User: The target is an Hsp20/alpha crystallin family protein from Halobacteria: MEMPRQLRSAADRQEDVTITTRESDEGSEIIVDFGPGVEATLDRVGETAIVVAGDRQLEFDVPEDAREVTTNDGILIIKG

The starting nanobody, numbered sequentially like the target, is: QVQLQESGGGLVQPGGSLRLSCAASGSSIEDDRMGWYRQAPGKQREPVAISKSDDSTQYAEPVKGRFTISRDNAQNKVYLQMNSLKPEDTAVYYCWLSDYEYFESSWGQGTQVTVSS

Computed backbone of the complex, before any changes:
Amino acid sequence: MEMPRQLRSAADRQEDVTITTRESDEGSEIIVDFGPGVEATLDRVGETAIVVAGDRQLEFDVPEDAREVTTNDGILIIKG
Amino acid sequence: QVQLQESGGGLVQPGGSLRLSCAASGSSIEDDRMGWYRQAPGKQREPVAISKSDDSTQYAEPVKGRFTISRDNAQNKVYLQMNSLKPEDTAVYYCWLSDYEYFESSWGQGTQVTVSS
Repeated sequence: MEMPRQLRSAADRQEDVTITTRESDEGSEIIVDFGPGVEATLDRVGETAIVVAGDRQLEFDVPEDAREVTTNDGILIIKG
Repeated sequence: QVQLQESGGGLVQPGGSLRLSCAASGSSIEDDRMGWYRQAPGKQREPVAISKSDDSTQYAEPVKGRFTISRDNAQNKVYLQMNSLKPEDTAVYYCWLSDYEYFESSWGQGTQVTVSS
């Protein structure tokens, strides 16, 4: 599963945004943390995911091989 | 930095039509992702339509078949044609842009659309 360019750019430009990748027998995960005390909401329009985290809004293309895109307490999780 | 200004909002009867315009300045929009969001009273801002640089378009389910996004790169504008309007379409509509190089979002100030008899 390929890292969306938009998520990489956000993490590179914003100190409070971190990305962790994880590989397991069940597939790969991309975990995006938007910082302490930040709530995140997720919407989708076709192949585009839209996350509002605090006063930020990020739009990214959901990878074609992603099985799940969810948010939990300020953490965005993409499973492939 | 790109600056965005919306126009074309107003009061319209159910079943009516409106066309929103968004003028961009400061940079060419040719390669950028652009679109429209809306925020209804008491609700969170939600996406409506997205226009990508390859001319592909995507729509939220509540507006499919009724709204059409288009862009004019020569005039640096994006449009939202809204047909068959319903009271639930009442919201402030925001133009947005995500630049192709840094993926930074730019937002307009919003234009009010009210659908009421």

Model: Every structure and binding effect here is computed, not measured.

User: Does the nanobody with p.Trp96Asp and p.Tyr102Asn, in CDR3, bind more tightly or more loosely?

Model: The start has no reliably placed complex, so its contacts are unknown. This candidate is predicted to bind more loosely, and its equally uncertain placement offers no explanation.

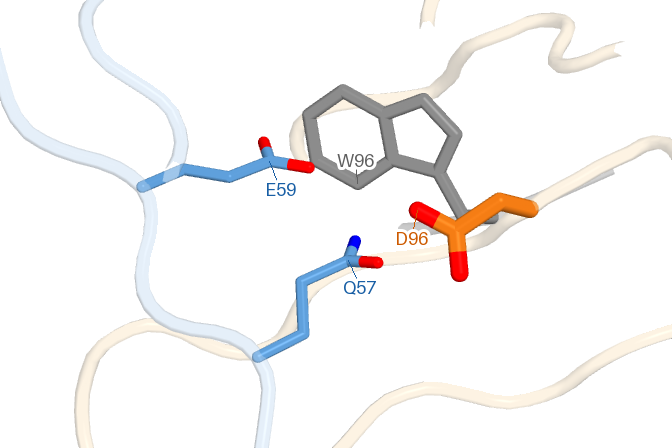
Mutation p.Trp96Asp, with the old side chain gray, the new orange, and target Gln57 and Glu59 blue. Only one of the repeated predictions is pictured each time, with dashes for its possible hydrogen bonds; the discussion ignores those that don't recur across predictions.

User: Would p.Arg33Lys in CDR1, p.Lys52Val in CDR2, p.Tyr102Trp and p.Phe103Tyr make binding weaker or stronger?

Model: Weaker, the predictions say, again without trustworthy contacts before or after.

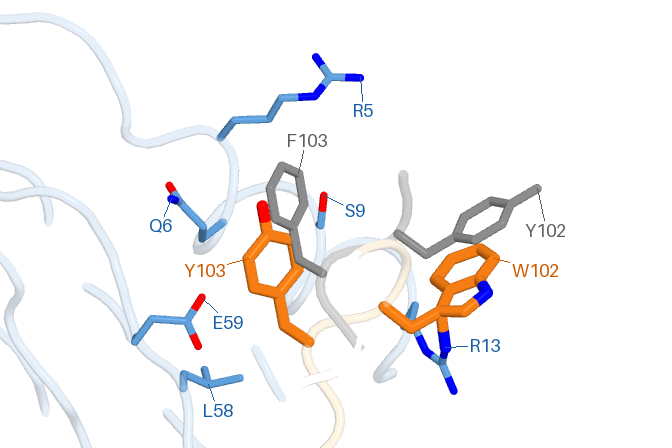
Mutations p.Phe103Tyr and p.Tyr102Trp, with target Ser9, Arg13 and Leu58.

User: Could p.Arg33Leu, p.Lys52Gln, p.Phe103Arg and p.Glu104Met give a tighter hold?

Model: No, a looser one is expected. Contacts remain unresolved, and the start stays the running best.

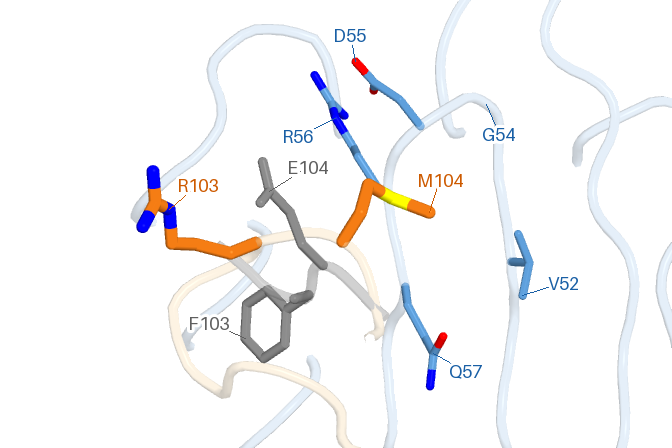
Mutations p.Phe103Arg and p.Glu104Met near target Asp55 and Gln57, with the old binder overlaid on the new pose.

User: Rate p.Gln58Asp in CDR2 with p.Ser105Ala in CDR3: helps, hurts, or neutral?

Model: Helps, by prediction, and this becomes the running best. A defined pose emerges: binder Asp58 lies against target Val45 and Gly46, hydrogen-bonding to Thr48 and the backbone of Glu47 and Thr48. Binder Ala105 meets target Gln57. The carboxylate plausibly anchors that loop by accepting hydrogen bonds, though neither mutation is tested alone.

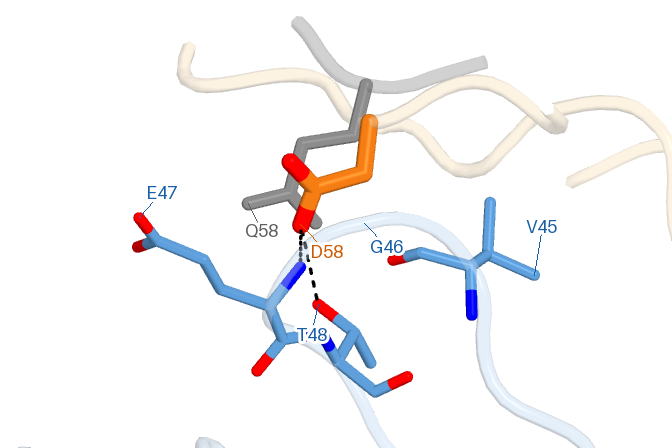
Mutation p.Gln58Asp, with target Val45 through Thr48.

User: Binder Ile50 contacts target Val45 and Thr48, Tyr59 grazes the target loop, Trp96 meets target Ile50 and Glu59, and Phe103 meets target Ser9, Ala10 and Leu58. Do p.Ile50Asn, p.Tyr59Lys, p.Trp96Met and p.Phe103Leu leave binding intact?

Model: No, they severely impair predicted binding, and the pose becomes uncertain. Losing so much hydrophobic and aromatic surface may be why.

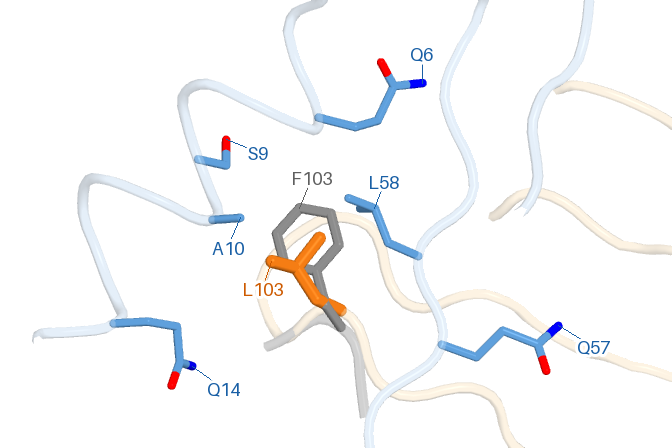
Mutation p.Phe103Leu, with target Ser9, Ala10 and Leu58.

User: Binder Asp54 and Glu104 make no lasting contacts. With p.Asp54Ser and p.Glu104Lys, is binding tighter or looser?

Model: Tighter in the model, so both carry forward. Binder Lys104 forms a salt bridge with target Asp55, while Ser54 stays unengaged. Binder Tyr37 and Phe103 also gain contact with target Asp43 and Arg13, respectively. Shedding negative charge probably suits this acidic surface.

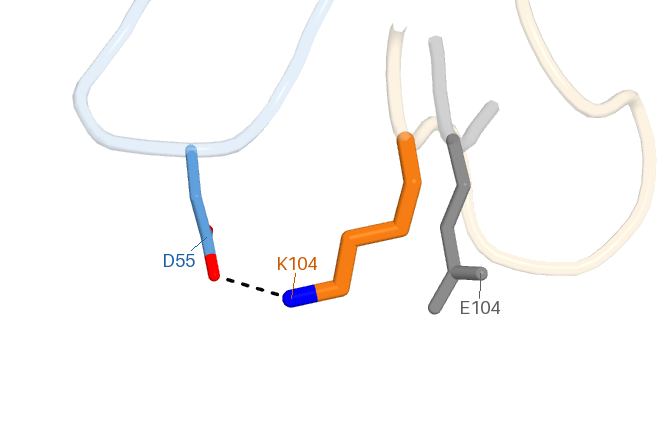
Mutation p.Glu104Lys, with target Asp55.

User: Binder Ser98 hydrogen-bonds to target Gln57 and Glu59, Phe103 rests against the target helix, and Tyr59 and Glu101 make glancing contacts. Would p.Tyr59Trp, p.Ser98Ala, p.Glu101Ala and p.Phe103Tyr make binding weaker or stronger?

Model: Weaker, as modelled. Binder Tyr103 gains a hydrogen bond to target Ser9, and Arg33 a salt bridge to target Asp61, but Ala98 loses serine's hydrogen bonds, perhaps outweighing those gains.

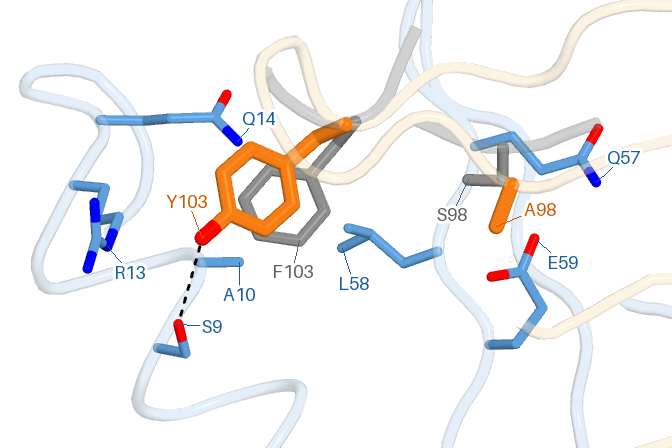
Mutations p.Phe103Tyr and p.Ser98Ala, with target Ser9, Gln57 and Glu59.

User: Binder Lys52 bonds to target Thr48 and Asp61, and Asp58 to the target loop. Could p.Lys52Tyr and p.Asp58Ser tighten the hold?

Model: No, the predicted hold is far looser, with no dependable pose. Removing both charges probably dismantles CDR2's salt bridge and hydrogen bonds.

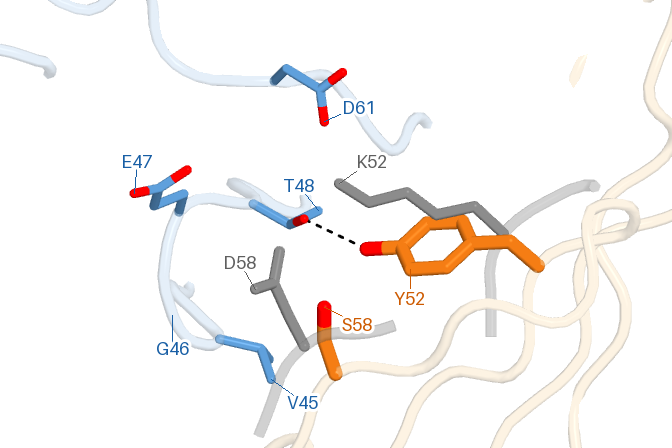
Mutations p.Asp58Ser and p.Lys52Tyr, with target Glu47, Thr48 and Asp61.

User: Binder Lys52 and Ser98 make those polar bonds, while Glu101 and Tyr102 brush target Gln14. How do p.Lys52Gln, p.Ser98Tyr, p.Glu101Gln and p.Tyr102Thr rate?

Model: They hurt predicted binding badly, leaving the placement unclear. Glutamine cannot form lysine's salt bridge, and tyrosine may crowd position 98.

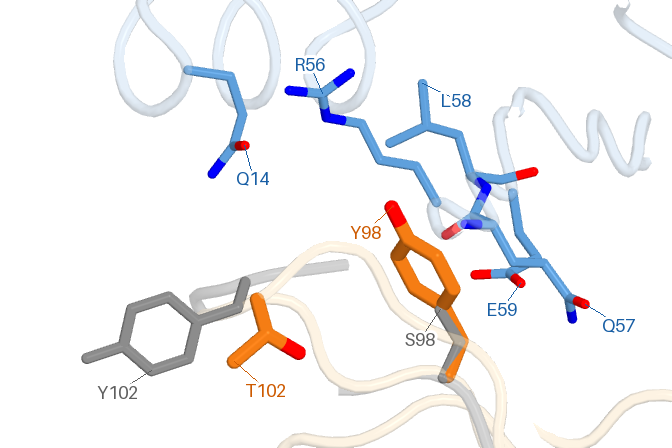
Mutations p.Ser98Tyr and p.Tyr102Thr overlaid on the earlier pose, with target Gln14, Gln57 and Glu59.

User: Binder Ile50 touches target Val45, Thr48 and Glu59, alongside the CDR2 polar bonds. Do p.Ile50Thr, p.Lys52Phe, p.Asp58Gly and p.Tyr102Phe leave binding intact?

Model: No, computed binding suffers. Binder Phe52 lies against target Thr48 and Glu59 through Asp61, Thr50 keeps only target Val45, and Phe102 still brushes target Gln14. The new packing apparently cannot replace the polar bonds lost at 52 and 58.

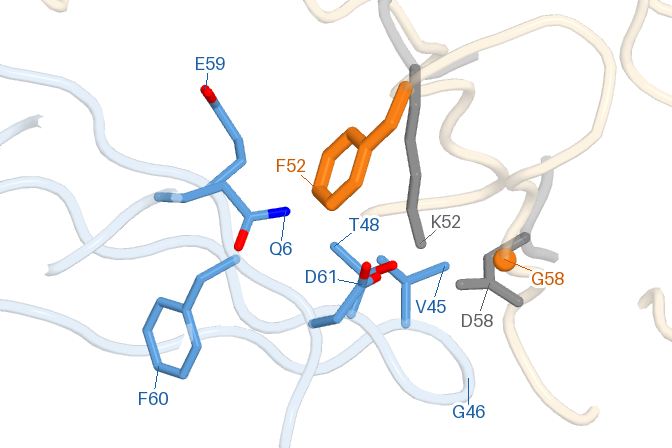
Mutations p.Lys52Phe and p.Asp58Gly, with target Val45, Thr48 and Asp61.

User: Binder Arg33 leans on target Glu59, and Phe103 pairs backbones with target Gln57. Is binding tighter or looser with p.Arg33Trp, p.Ile50Phe, p.Tyr59Arg and p.Phe103Ser?

Model: Looser, by prediction. Binder Trp33 and Phe50 find new packing, but Ser103 only skims target Gln14 and Arg56, without the backbone bond. A ring at 103 may help seat CDR3.

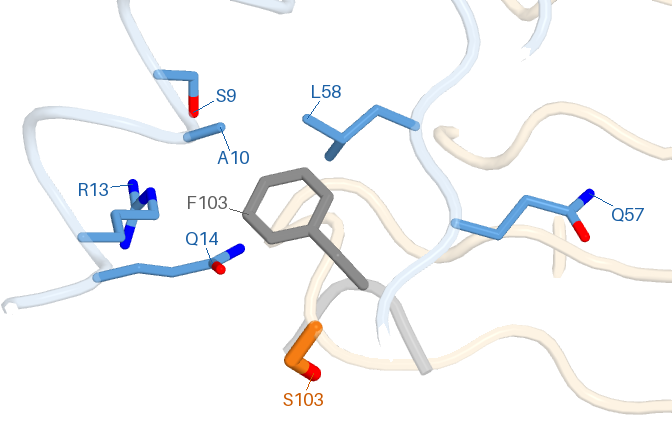
Mutation p.Phe103Ser, with target Ala10, Gln14, Gln57 and Leu58.

User: Binder Arg33 and Ser98 both contact target Glu59, Tyr100 grazes target Arg13, and Ser56 is unengaged. Would p.Arg33Thr, p.Ser56Asp, p.Ser98Leu and p.Tyr100Val make binding weaker or stronger?

Model: Stronger, as computed, making this the running best. Binder Thr33 hydrogen-bonds to target Glu59, and Leu98 lies along target Gln57 through Glu59. Binder Asp56 and Val100 touch little or nothing, and Tyr37 loses contacts. Leucine's packing may compensate for serine's bonds where alanine's cannot, though the mutations share the credit.

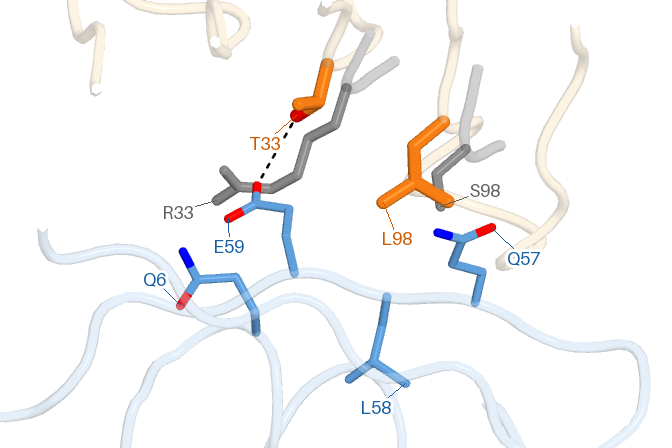
Mutations p.Ser98Leu and p.Arg33Thr, with target Gln57, Leu58 and Glu59.

User: With binder Thr33 bonded to target Glu59 and Lys52 to target Thr48 and Asp61, could p.Thr33Ser, p.Lys52Leu, p.Asp56Ser and p.Phe103Tyr tighten the hold?

Model: No, a much looser hold is predicted. Binder Ser33 and Leu52 lose those bonds, a likelier cause than Tyr103, which keeps helix contact and backbone pairing.

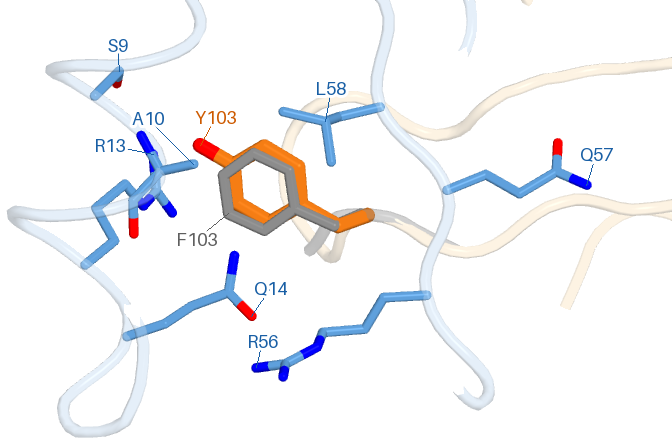
Mutation p.Phe103Tyr, with target Ala10, Arg56 and Gln57.

User: Binder Trp96 covers target Ile50 and Gln57, and Ala105 also meets that glutamine. Rate p.Trp96Ser with p.Ala105His.

Model: They hurt greatly in the model, and no clear pose survives. Serine probably leaves a gap, while histidine may be too bulky.

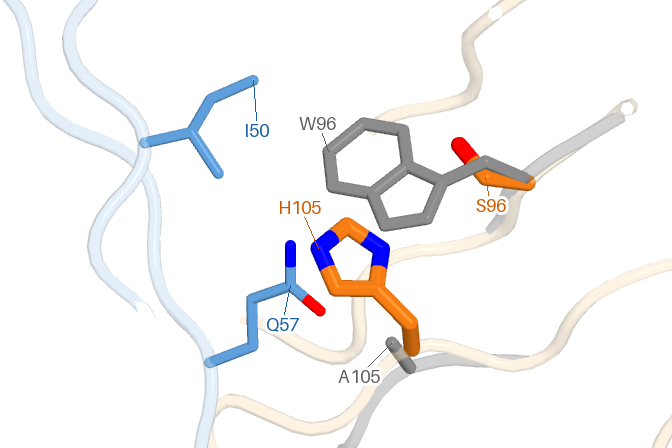
Mutations p.Ala105His and p.Trp96Ser overlaid on the earlier pose, with target Ile50 and Gln57.

User: Binder Ile50 touches target Val45, and Lys52 pairs with target Asp61. Do p.Ile50Leu and p.Lys52Gln leave binding intact?

Model: No, expected binding falls sharply. Binder Leu50 reaches more of the target, and Gln52 hydrogen-bonds to target Glu59 and Asp61. The salt bridge and the bond to target Thr48 vanish, however, suggesting that a neutral amide cannot stand in for lysine.

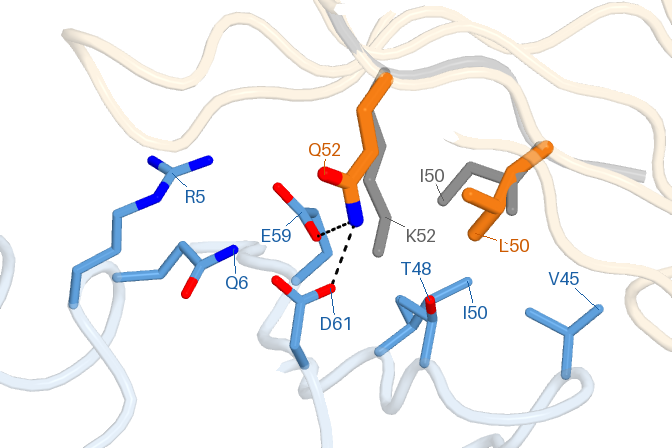
Mutations p.Lys52Gln and p.Ile50Leu, with target Val45, Thr48, Glu59 and Asp61.

User: Binder Ile50 sits on target Val45, and Leu98 on target Gln57 through Glu59. Is binding tighter or looser with p.Ile50Thr and p.Leu98Trp?

Model: Far looser, by prediction, with no credible placement. Tryptophan may overfill position 98, like tyrosine, while threonine sacrifices hydrophobic surface.

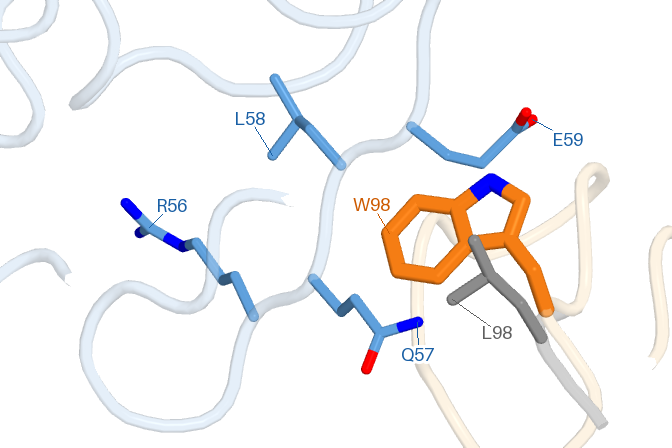
Mutation p.Leu98Trp, with target Arg56 through Glu59.

User: Binder Asp31 and Met34, in CDR1, lack stable contacts, Glu101 grazes target Arg13, and Phe103 meets target Ala10, Arg13 and Gln14. Would p.Asp31Tyr, p.Met34Ala, p.Glu101Tyr and p.Phe103Tyr make binding weaker or stronger?

Model: Stronger, the predictions say, and all carry forward. Binder Tyr101 rests against target Arg13, hydrogen-bonding to it through its own backbone. Binder Tyr103 contacts target Ala10, Gln14, Arg56 and Leu58. Broader packing may explain the gain, although the CDR1 mutations, still unengaged, could act indirectly.

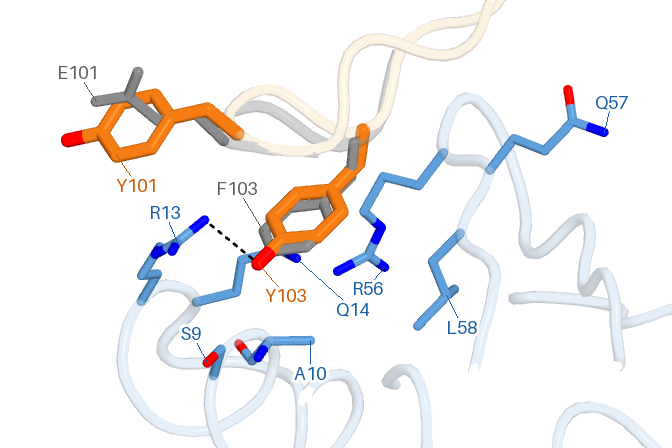
Mutations p.Phe103Tyr and p.Glu101Tyr, with target Arg13, Gln14 and Arg56.

User: Those tyrosines contact the target helix, whereas binder Ser54 and Asp55 touch nothing consistently. Could p.Ser54Asp, p.Asp55Gly, p.Tyr101Glu and p.Tyr103Phe tighten the hold?

Model: No, the modelled hold stays similar, and the running best stands. Binder Glu101 forms a salt bridge with target Arg13, which binder Phe103 also touches, perhaps offsetting the lost tyrosine contacts.

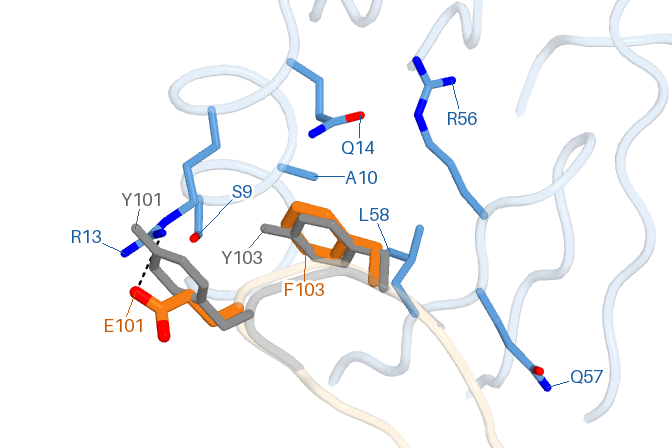
Mutations p.Tyr103Phe and p.Tyr101Glu, with target Ala10, Arg13 and Gln14.

User: Binder Ser28 and Asp32, in CDR1, have no regular target partners. Rate p.Ser28Asp with p.Asp32Tyr.

Model: Neutral, by prediction, so neither is kept. Neither new residue engages the target, and the contact shifts elsewhere apparently matter little overall.

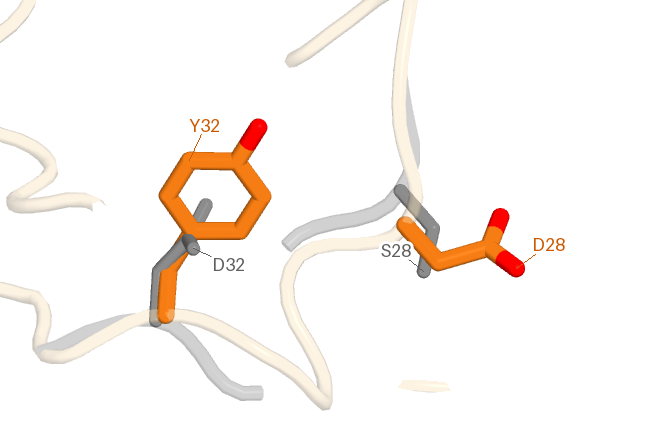
Mutations p.Ser28Asp and p.Asp32Tyr, with no target residue close enough to draw.

User: Which design is best overall, and what does this target want?

Model: The candidate that adds p.Asp31Tyr, p.Met34Ala, p.Glu101Tyr and p.Phe103Tyr to the earlier gains is predicted to bind far better than the start, with moderate confidence in its interface: QVQLQESGGGLVQPGGSLRLSCAASGSSIEYDTAGWYRQAPGKQREPVAISKSSDDTDYAEPVKGRFTISRDNAQNKVYLQMNSLKPEDTAVYYCWLLDVYYYKASWGQGTQVTVSS

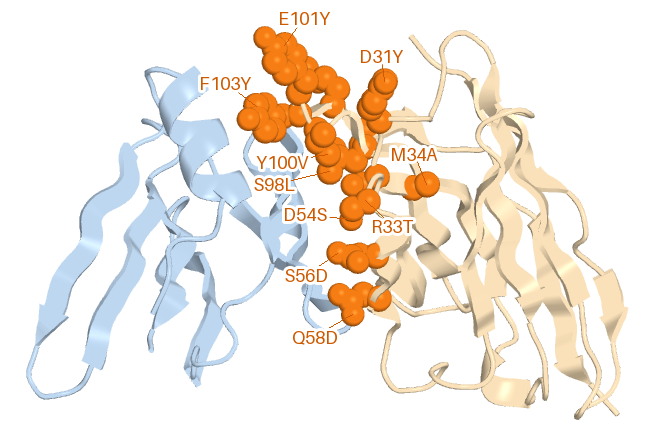
The final complex, with the target pale blue, the binder pale orange and side chains differing from the start as orange spheres.

The predictions favor polar anchors around a hydrophobic center, though mutations always come in groups, so individual roles are inferred. The anchors are binder Asp58 for target Glu47 and Thr48, Lys52 for target Thr48, Glu59 and Asp61, Thr33 for target Glu59, and Lys104 for target Asp55.

For packing, they favor binder Ile50 against target Val45, Trp96 against target Ile50 and Gln57, and a medium aliphatic Leu98 and small Ala105 beside target Gln57. Binder position 103 suits phenylalanine or tyrosine against the helix, and 101 can meet target Arg13 with tyrosine or glutamate.

They disfavor removing the binder's charges at 52 or 58, replacing its Ile50 or Trp96, putting a large ring at 98, or losing the ring at 103.